# Shaping an antibody against a Nudix hydrolase domain

The target is a Nudix hydrolase domain-containing protein from Chromobacteriaceae.

Target sequence: MGDRRLAVARFCFPGGQLEEFGQCEAGLPLPAAQRKQRASIVIIENGRLLLMRRVKPGKEYYVLPGGNIKRNETPAMACVRETREETGLNVWLEEGPLCVLESESRTEHVFVAREHRGMLRLGGPELAKLSPDNHYELVWLDAEALAMVKLRPKSLRPHCLARLGAVDGTRA

Starting antibody Fv, numbered sequentially along each chain: VH: EVQLQQSGPELEKPGASVKISCMASGYTFTYHAINWVKQSNGKSLEWIGNILPGYGVIRYNQKFKDKATLTVDKSSSTAYMQLKSLTSEDSAVYYCARRGYPPPPDPAFQYWGQGTSVTVSS VL: DIVMTQSPATLSVTPGDRVSLSCRASQSVGDRLHWYQQKSHESPRLLIKYASESVIPSRFSGSGSGSDFTLSINSVEPEDVGVYYCQNTYSYPLTFGSGTKLEIK

Modelled complex:
């Protein structure tokens, strides 16, 4: 047993310098009251990031496309399935997640599309929930727009901005 | 009010480098990208790229990625563009420019610097 | 790259004329098309954003969507002399048209 710390949530980010996260500690378990497990995806096309715009009474915010990981899925499998369901896109992922983000209520496994194909369209459970008071829309945002909007979780912003810069093959 | 003040005219020889500055005032410098535009022969406009100072995110037009280097100094609210290995084709007026205010993000360039003339003599 | 084609290259007019300047994109840009005026020895000045939204209350109006756009000046005045540019902001790289020079006969 020893000196293991209870329920320390850590986020890993390859490359290190732009993230707000600490190191991952291998082998530490999550709390018994586990957070909801989600897989989500970074898709970049021509310098713009694909996001889901959510508008509800008194709220407007943006999230990556994604959804819940099922019991019999890896996070990567869930990412591919949810992306097809929500956006109509077939994706091929880069190896390993870009990052794993923890919040009070959920763990988000974030992947990057190495390649995507298909016709973009809103689908899945989000399409069924559309109403005058509950609007969902797929949008493409550049880096400047991404810096301005309400992004959930907020910790995604530096990761997404770094990828938008890397796609151009430049880094300041 | 938003202002973009550029450095003065430059006269250089082929093969040299030049660094143009664009000092921003009247807004929070880190929130808005600075775009750079080349105007050749007093007419042709070409977008060179932009830099978002808060995160150092840079996007280049591929035509210029081996010619121009974009940087910022956040403490002085100043953006810079360095042009290297100058040739006569680099002789132009160079502008810095910024987009208007969101929402939704206004993609048009509402604010422009006064321009910096670069002349490369043979 | 999206190529923006402006015509005519030069337009010579009489004060009071109503004129139209054309801008065509090599593929659809939706409404992400903007118009600038540049007078001699000045920086470009934004006139129209989003194809038709006037920035400056004036004789200038914009129309079109997709790939064909028009800037109209309902009664040309001598101070309108300059070069007019359209700009694509739909996709990177951002691109400008070659400009239409407006001059008085």
């Amino acid at each position: 047993m020893g000196d293991r710390r209870l329920a320390v949530a850590r986020f890993c980010f390859p490359g290190g310098q732009l993230e707000e996260f600490g190191q991952c500690e291998a082998g530490l378990p999550l709390p018994a009251a586990q957070r909801k497990q989600r897989a989500s995806i970074v898709i970049i096309e021509n310098g713009r990031l694909l996001l889901m715009r959510r508008v509800k009474p008194g709220k407007e915010y943006y999230v990556l496309p994604g959804g819940n990981i099922k019991r019999n899925e890896t996070p990567a499998m869930a990412c591919v399935r949810e992306t097809r369901e929500e956006t109509g896109l077939n994706v091929w992922l880069e190896e390993g997640p870009l990052c794993v983000l923890e919040s009070e209520s959920r763990t988000e496994h974030v992947f990057v599309a190495r390649e995507h194909r298909g016709m973009l369209r809103l689908g899945g459970p989000e399409l069924a929930k559309l109403s005058p008071d509950n609007h969902y829309e797929l949008v493409w945002l550049d880096a400047e727009a991404l810096a301005m909007v309400k992004l959930r979780p907020k910790s995604l912003r530096p990761h997404c901005l770094a990828r938008l810069g890397a796609v151009d093959g430049t880094r300041a | 009010e938003v202002q973009l003040q550029q450095s003065g005219p430059e006269l250089e020889k082929p093969g040299a480098s030049v660094k143009i500055s664009c000092m921003a005032s009247g807004y929070t410098f880190t929130y808005h990208a600075i775009n750079w535009v080349k105007q050749s022969n007093g007419k042709s406009l070409e977008w060179i790229g932009n830099i978002l100072p808060g995160y150092g995110v840079i996007r280049y037009n591929q035509k210029f990625k081996d010619k121009a280097t974009l940087t910022v100094d956040k403490s002085s609210s100043t953006a810079y563009m360095q042009l290297k290995s100058l040739t006569s084709e680099d002789s132009a007026v160079y502008y810095c420019a910024r987009r208007g205010y969101p929402p939704p993000p206004d993609p048009a360039f509402q604010y422009w610097g006064q321009g910096t003339s670069v002349t490369v003599s043979s | 790259d999206i190529v923006m084609t402006q015509s005519p290259a030069t337009l010579s007019v009489t004060p009071g004329d109503r004129v139209s300047l054309s801008c065509r994109a090599s593929q659809s840009v939706g409404d992400r098309l903007h118009w600038y005026q540049q007078k001699s020895h000045e920086s470009p000045r934004l006139l129209i954003k989003y194809a038709s939204e006037s920035v400056i209350p004036s004789r200038f109006s914009g129309s079109g969507s997709g790939s064909d756009f028009t800037l109209s000046i309902n009664s040309v005045e001598p101070e309108d002399v300059g070069v007019y540019y359209c700009q694509n902001t739909y996709s990177y790289p951002l691109t400008f048209g070659s400009g239409t020079k407006l001059e008085i006969k």

All structures and binding outcomes described here are computed predictions, not laboratory measurements.

## 1. Heavy-chain position 99

What happens when heavy-chain CDR-H3 changes from R to H at position 99?

Result: The variant ranks far worse than the starting design. R99 forms salt bridges with the target's D142 and E144, whereas the histidine variant cannot be placed reliably on the target. Histidine is shorter and mostly uncharged, so it probably cannot satisfy this acidic patch. R99 stays.

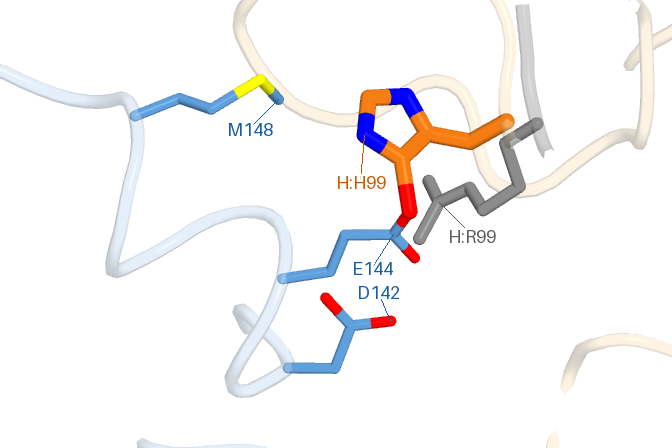
Heavy-chain R to H at position 99 beside target D142, E144 and M148, with the old side chain gray, the new one orange and target residues blue. Dashes in these pictures mark polar contacts in a single prediction; the description keeps to bonds found in a majority of the models.

## 2. Heavy-chain position 55

How does Y to V at position 55, in heavy-chain CDR-H2, fare?

Result: This mutation is predicted to be very harmful. Y55 lies against the target's helical residues R157 and L161, and with valine no dependable binding arrangement emerges. A broad ring can cover both leucine and the carbon stem of arginine, and valine is probably too small to do so. The starting design is kept.

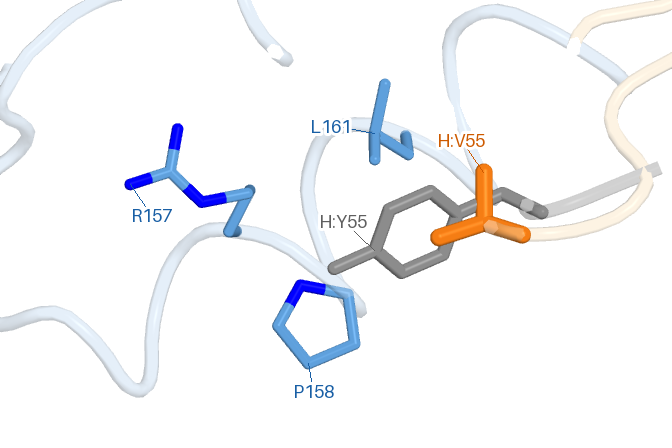
Heavy-chain Y to V at position 55, with target R157, P158 and L161.

## 3. Light-chain position 92

What does Y to W at position 92 do in light-chain CDR-L3?

Result: It is predicted to be harmless, ranking about level with the starting design. Y92 touches the target's N46, R48 and D142, and hydrogen bonds to D142 and, through its own backbone, to N46. Tryptophan keeps only the packing against N46, while the backbone of light-chain Y90 picks up a hydrogen bond to that residue. The tyrosine's hydrogen bonds therefore seem dispensable. With nothing gained, Y92 stays.

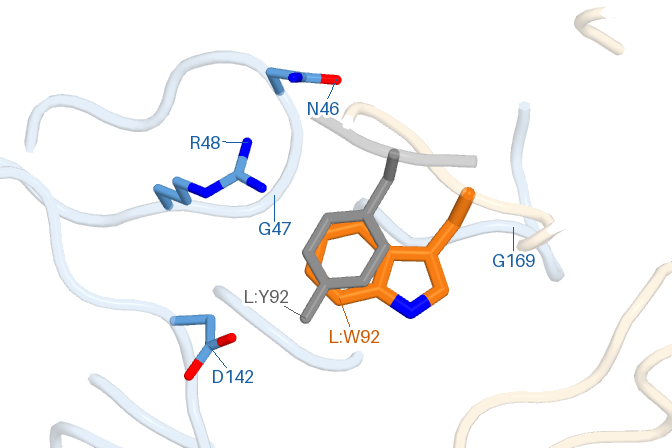
Light-chain Y to W at position 92, with target N46, G47, R48, D142 and G169.

## 4. Heavy-chain positions 56 and 59

What follows from G to A at position 56 together with R to W at position 59, both in heavy-chain CDR-H2?

Result: The pair ranks worse and is dropped. G56 only grazes the target's A172, but R59 rests on target G47, hydrogen bonds to its backbone and forms a salt bridge with D168. The variant's placement is too uncertain to read new contacts. Losing arginine's charge and reach could be responsible, as could restricting the backbone at the glycine.

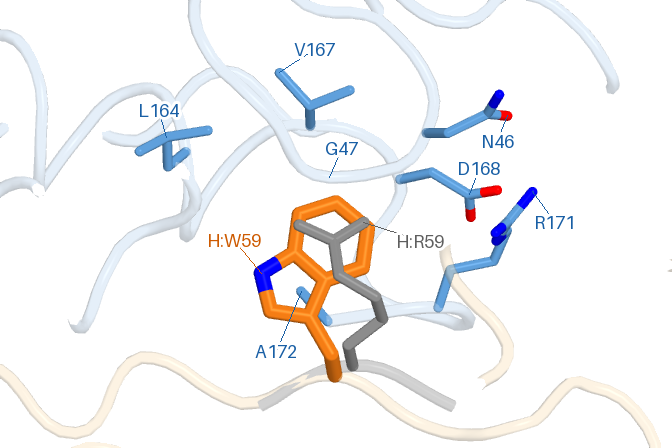
Heavy-chain R to W at position 59, with target N46, G47, L164, V167, D168, R171 and A172.

## 5. Heavy-chain positions 55 and 103

How does the heavy chain respond to Y to W at position 55 combined with P to L at position 103, in CDR-H3?

Result: This variant ranks better and becomes the best design so far. W55 keeps the tyrosine's contacts with target R157 and L161 and extends to P158. P103 has no lasting contact, whereas L103 settles against the target's A145, M148 and V149.

The antibody also shifts. Heavy-chain Y31 replaces H32 against target M148, heavy-chain R99 and P102 gain packing against E144, and light-chain Y92 loses its hydrogen bonds to N46 and D142. Covering more nonpolar surface plausibly explains the gain, though neither mutation can be credited alone.

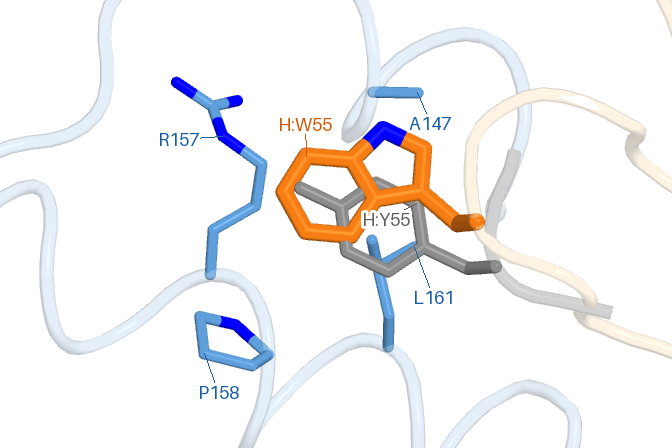
Heavy-chain Y to W at position 55, with target A147, R157, P158 and L161.

## 6. Heavy-chain positions 58 and 59

What is the effect of I to V at position 58 with R to F at position 59, in heavy-chain CDR-H2?

Result: Together they are predicted to be very harmful, and both are discarded. In the best design so far, I58 just brushes the target's G165, and R59 hydrogen bonds to the backbone of target L164. The variant finds no convincing placement. Both aromatic replacements of R59 rank lower, suggesting that a flexible polar side chain suits this spot, but each comes with a second mutation.

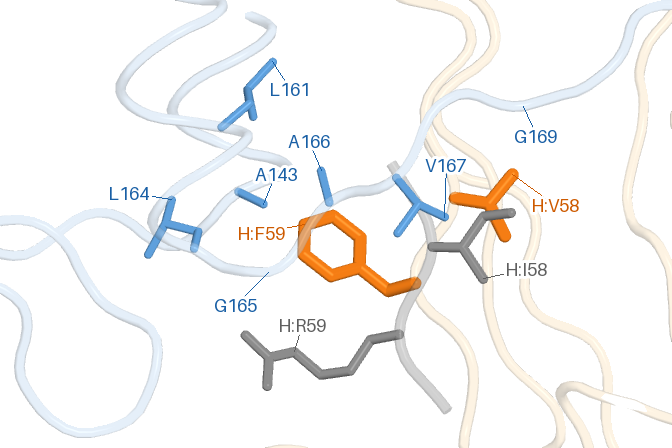
Heavy-chain I to V at position 58 and R to F at position 59, with target A143, L161, L164, G165, A166, V167 and G169.

## 7. Heavy-chain position 31 and light-chain position 93

What comes of pairing Y to N at position 31 in heavy-chain CDR-H1 with P to V at position 93 in light-chain CDR-L3?

Result: The pair is predicted to be helpful, and both mutations are carried forward. Heavy-chain Y31 leans on target M148, while N31 only skims E144. Neither proline nor valine at light-chain position 93 makes steady contact, and light-chain S91 loses its packing against target N46. These contacts do not explain the improvement. Removing proline may let the loop relax, but that is conjecture.

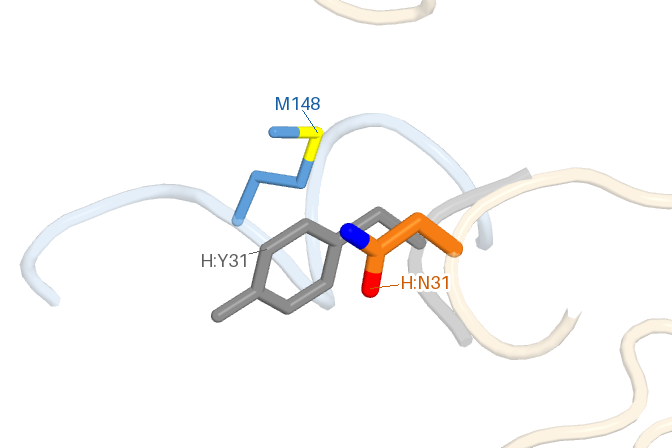
Heavy-chain Y to N at position 31, with target M148.

## 8. Light-chain position 90

How does Y to V at position 90 play out in light-chain CDR-L3?

Result: The variant ranks better and takes over as the best design so far. Both tyrosine and valine hydrogen bond to the target's R48 through their backbone, so the ring is not needed for that bond. The backbone of light-chain S91 now bonds to R48 too, suggesting that the smaller side chain lets the loop fit around this strand residue. The gain comes despite heavy-chain R59 and R99 now lying near R48, which shares their positive charge.

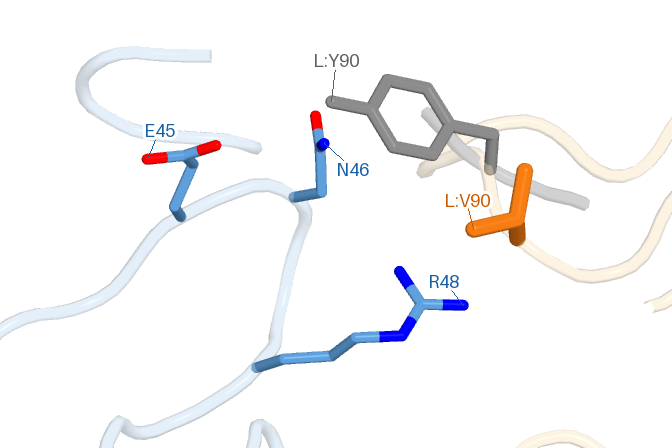
Light-chain Y to V at position 90, with target E45, N46 and R48.

## 9. Heavy-chain position 106

What changes with D to S at position 106, in heavy-chain CDR-H3?

Result: The mutation is predicted to be harmful. D106 forms a salt bridge with target R48 while sitting near the similarly charged D142, and serine makes no consistent contact. Heavy-chain P105 also leaves target L141.

There are compensations: heavy-chain R59 and R99 no longer crowd R48, R99 gains a salt bridge with E144, and light-chain Y92 hydrogen bonds to the backbone of target V167. Pairing R48 with an acid apparently matters more, and D106 stays.

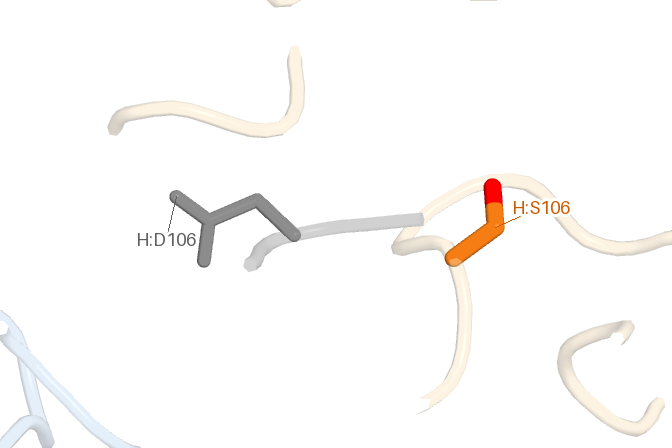
Heavy-chain D to S at position 106, with the old binder laid onto the new pose and no target residue near enough to draw.

## 10. Heavy-chain positions 33 and 99

Where does the heavy chain end up with A to Y at position 33, in CDR-H1, and R to K at position 99?

Result: It ranks far worse than the best design so far, so neither mutation is kept. Y33 preserves alanine's backbone hydrogen bond to target E144 and adds packing there. K99, however, scarcely reaches D142 and E144, and the salt bridge to D142 disappears. Light-chain S91 loses its bond to target R48, while heavy-chain H32 regains M148.

Together with the histidine variant, this suggests that position 99 needs arginine's long reach and forked tip, although the bulky Y33 may share the blame.

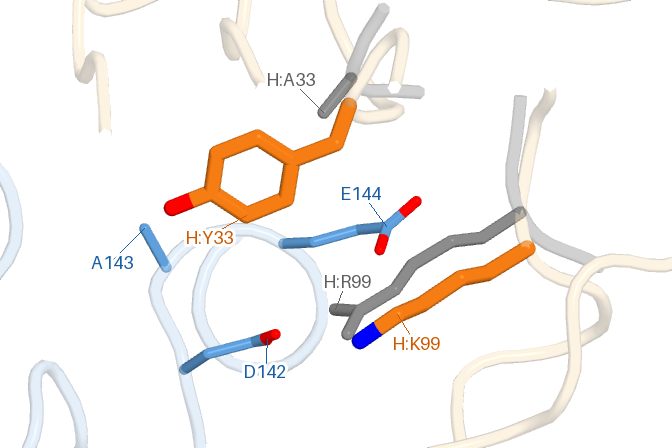
Heavy-chain A to Y at position 33 and R to K at position 99, with target D142, A143 and E144.

## 11. Heavy-chain position 103 and light-chain position 92

How do heavy-chain L to F at position 103 and light-chain Y to N at position 92 fare together?

Result: The combination ranks worse and is set aside. At this stage L103 rests on target V149, and phenylalanine keeps that contact and adds A145. Light-chain Y92 covers the target's loop residues N46 and G47, but asparagine holds only N46. The bond from light-chain S91 to target R48 is also lost. A looser light-chain fit may be the cause, though the phenylalanine cannot be ruled out.

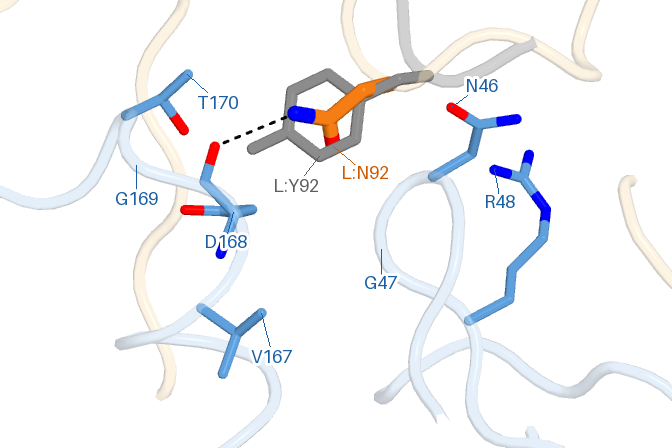
Light-chain Y to N at position 92, with target N46, G47, R48 and V167 to T170.

## 12. Heavy-chain position 31 and light-chain position 92

What about heavy-chain N to L at position 31 alongside light-chain Y to E at position 92?

Result: These mutations are predicted to be very harmful, and neither is retained. Locally little changes: heavy-chain L31 brushes target M148 as well as E144, and light-chain E92 still lies against N46 and G47.

The antibody shifts, however. Heavy-chain D106 loses its salt bridge with target R48, and heavy-chain V57 leaves A143. New contacts from heavy-chain H32, I58 and R99 to target M148, A166 and E144, respectively, do not make up for it. Glutamate may be unwelcome near the target's acidic residues, but its effect cannot be separated from leucine's.

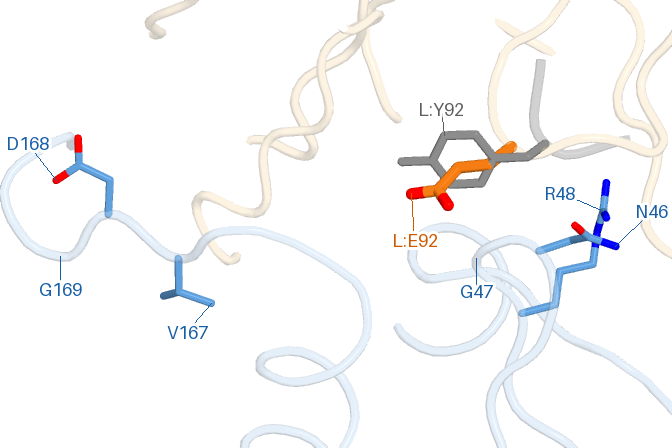
Light-chain Y to E at position 92, with target N46, G47, R48, V167, D168 and G169.

## 13. Heavy-chain position 102

What does P to I at position 102 do in heavy-chain CDR-H3?

Result: This variant ranks worse, so proline stays. P102 nestles against the target helix at E144, A145 and M148, whereas isoleucine reaches only M148. As the antibody moves, heavy-chain P105 gains A145 and R99 forms a salt bridge with E144, but heavy-chain D106 parts from target R48. Proline's compact, rigid ring probably both fits the helix and holds the loop in shape.

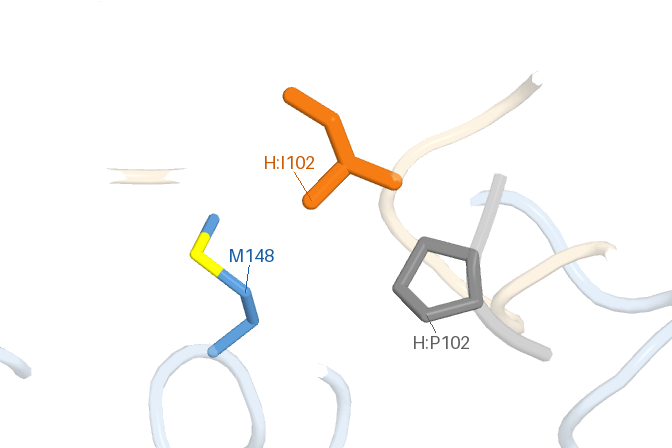
Heavy-chain P to I at position 102 near target M148, with the old binder laid onto the new pose.

## 14. Heavy-chain position 103

How does L to V at position 103 affect heavy-chain CDR-H3?

Result: The mutation is predicted to be harmful, and leucine is kept. L103 sits against target V149, which valine only just reaches. Both are nonpolar, so the likely cost is valine's shorter length.

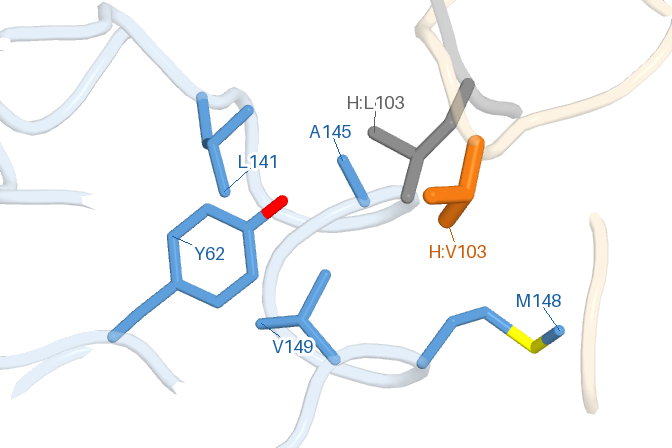
Heavy-chain L to V at position 103, with target Y62, L141, A145, M148 and V149.

## What this target wants from a binder

The best design overall is variant 8, which ranks far better than the start and has a confidently predicted interface. Its heavy chain carries Y to N at position 31, Y to W at position 55 and P to L at position 103. Its light chain carries Y to V at position 90 and P to V at position 93.

Final sequence: VH: EVQLQQSGPELEKPGASVKISCMASGYTFTNHAINWVKQSNGKSLEWIGNILPGWGVIRYNQKFKDKATLTVDKSSSTAYMQLKSLTSEDSAVYYCARRGYPLPPDPAFQYWGQGTSVTVSS VL: DIVMTQSPATLSVTPGDRVSLSCRASQSVGDRLHWYQQKSHESPRLLIKYASESVIPSRFSGSGSGSDFTLSINSVEPEDVGVYYCQNTVSYVLTFGSGTKLEIK

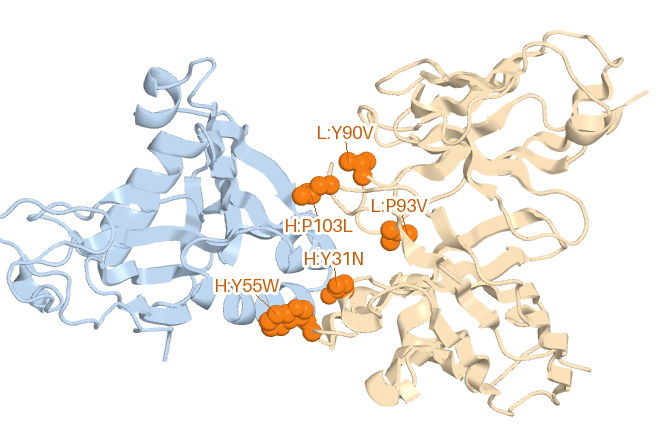
The whole final complex, with the target pale blue, the binder pale orange and side chains that differ from the start as orange spheres.

The predictions favor pairing the target's charges, with arginine at heavy-chain position 99 for target D142 and aspartate at heavy-chain position 106 for target R48. The backbone of light-chain residues 89 to 91 also holds R48, with valine preferred to tyrosine at position 90. Heavy-chain H32 and the backbone of A33 hydrogen bond to target E144.

They also favor well-fitted nonpolar cover. In the heavy chain, that means a large aromatic at position 55 over target R157, P158 and L161, proline at 102 against the helix around A145, and leucine at 103 against V149. Heavy-chain L52, V57 and P105 add packing on target A143 and its surroundings. At light-chain position 92, an aromatic ring appears to suit the target's N46 loop.

The predictions argue against shrinking heavy-chain positions 55 or 103, replacing heavy-chain R99 or P102, and removing the charge of D106. With less certainty, since these mutations come in pairs, they also disfavor aromatics at heavy-chain position 59 and asparagine or glutamate at light-chain position 92.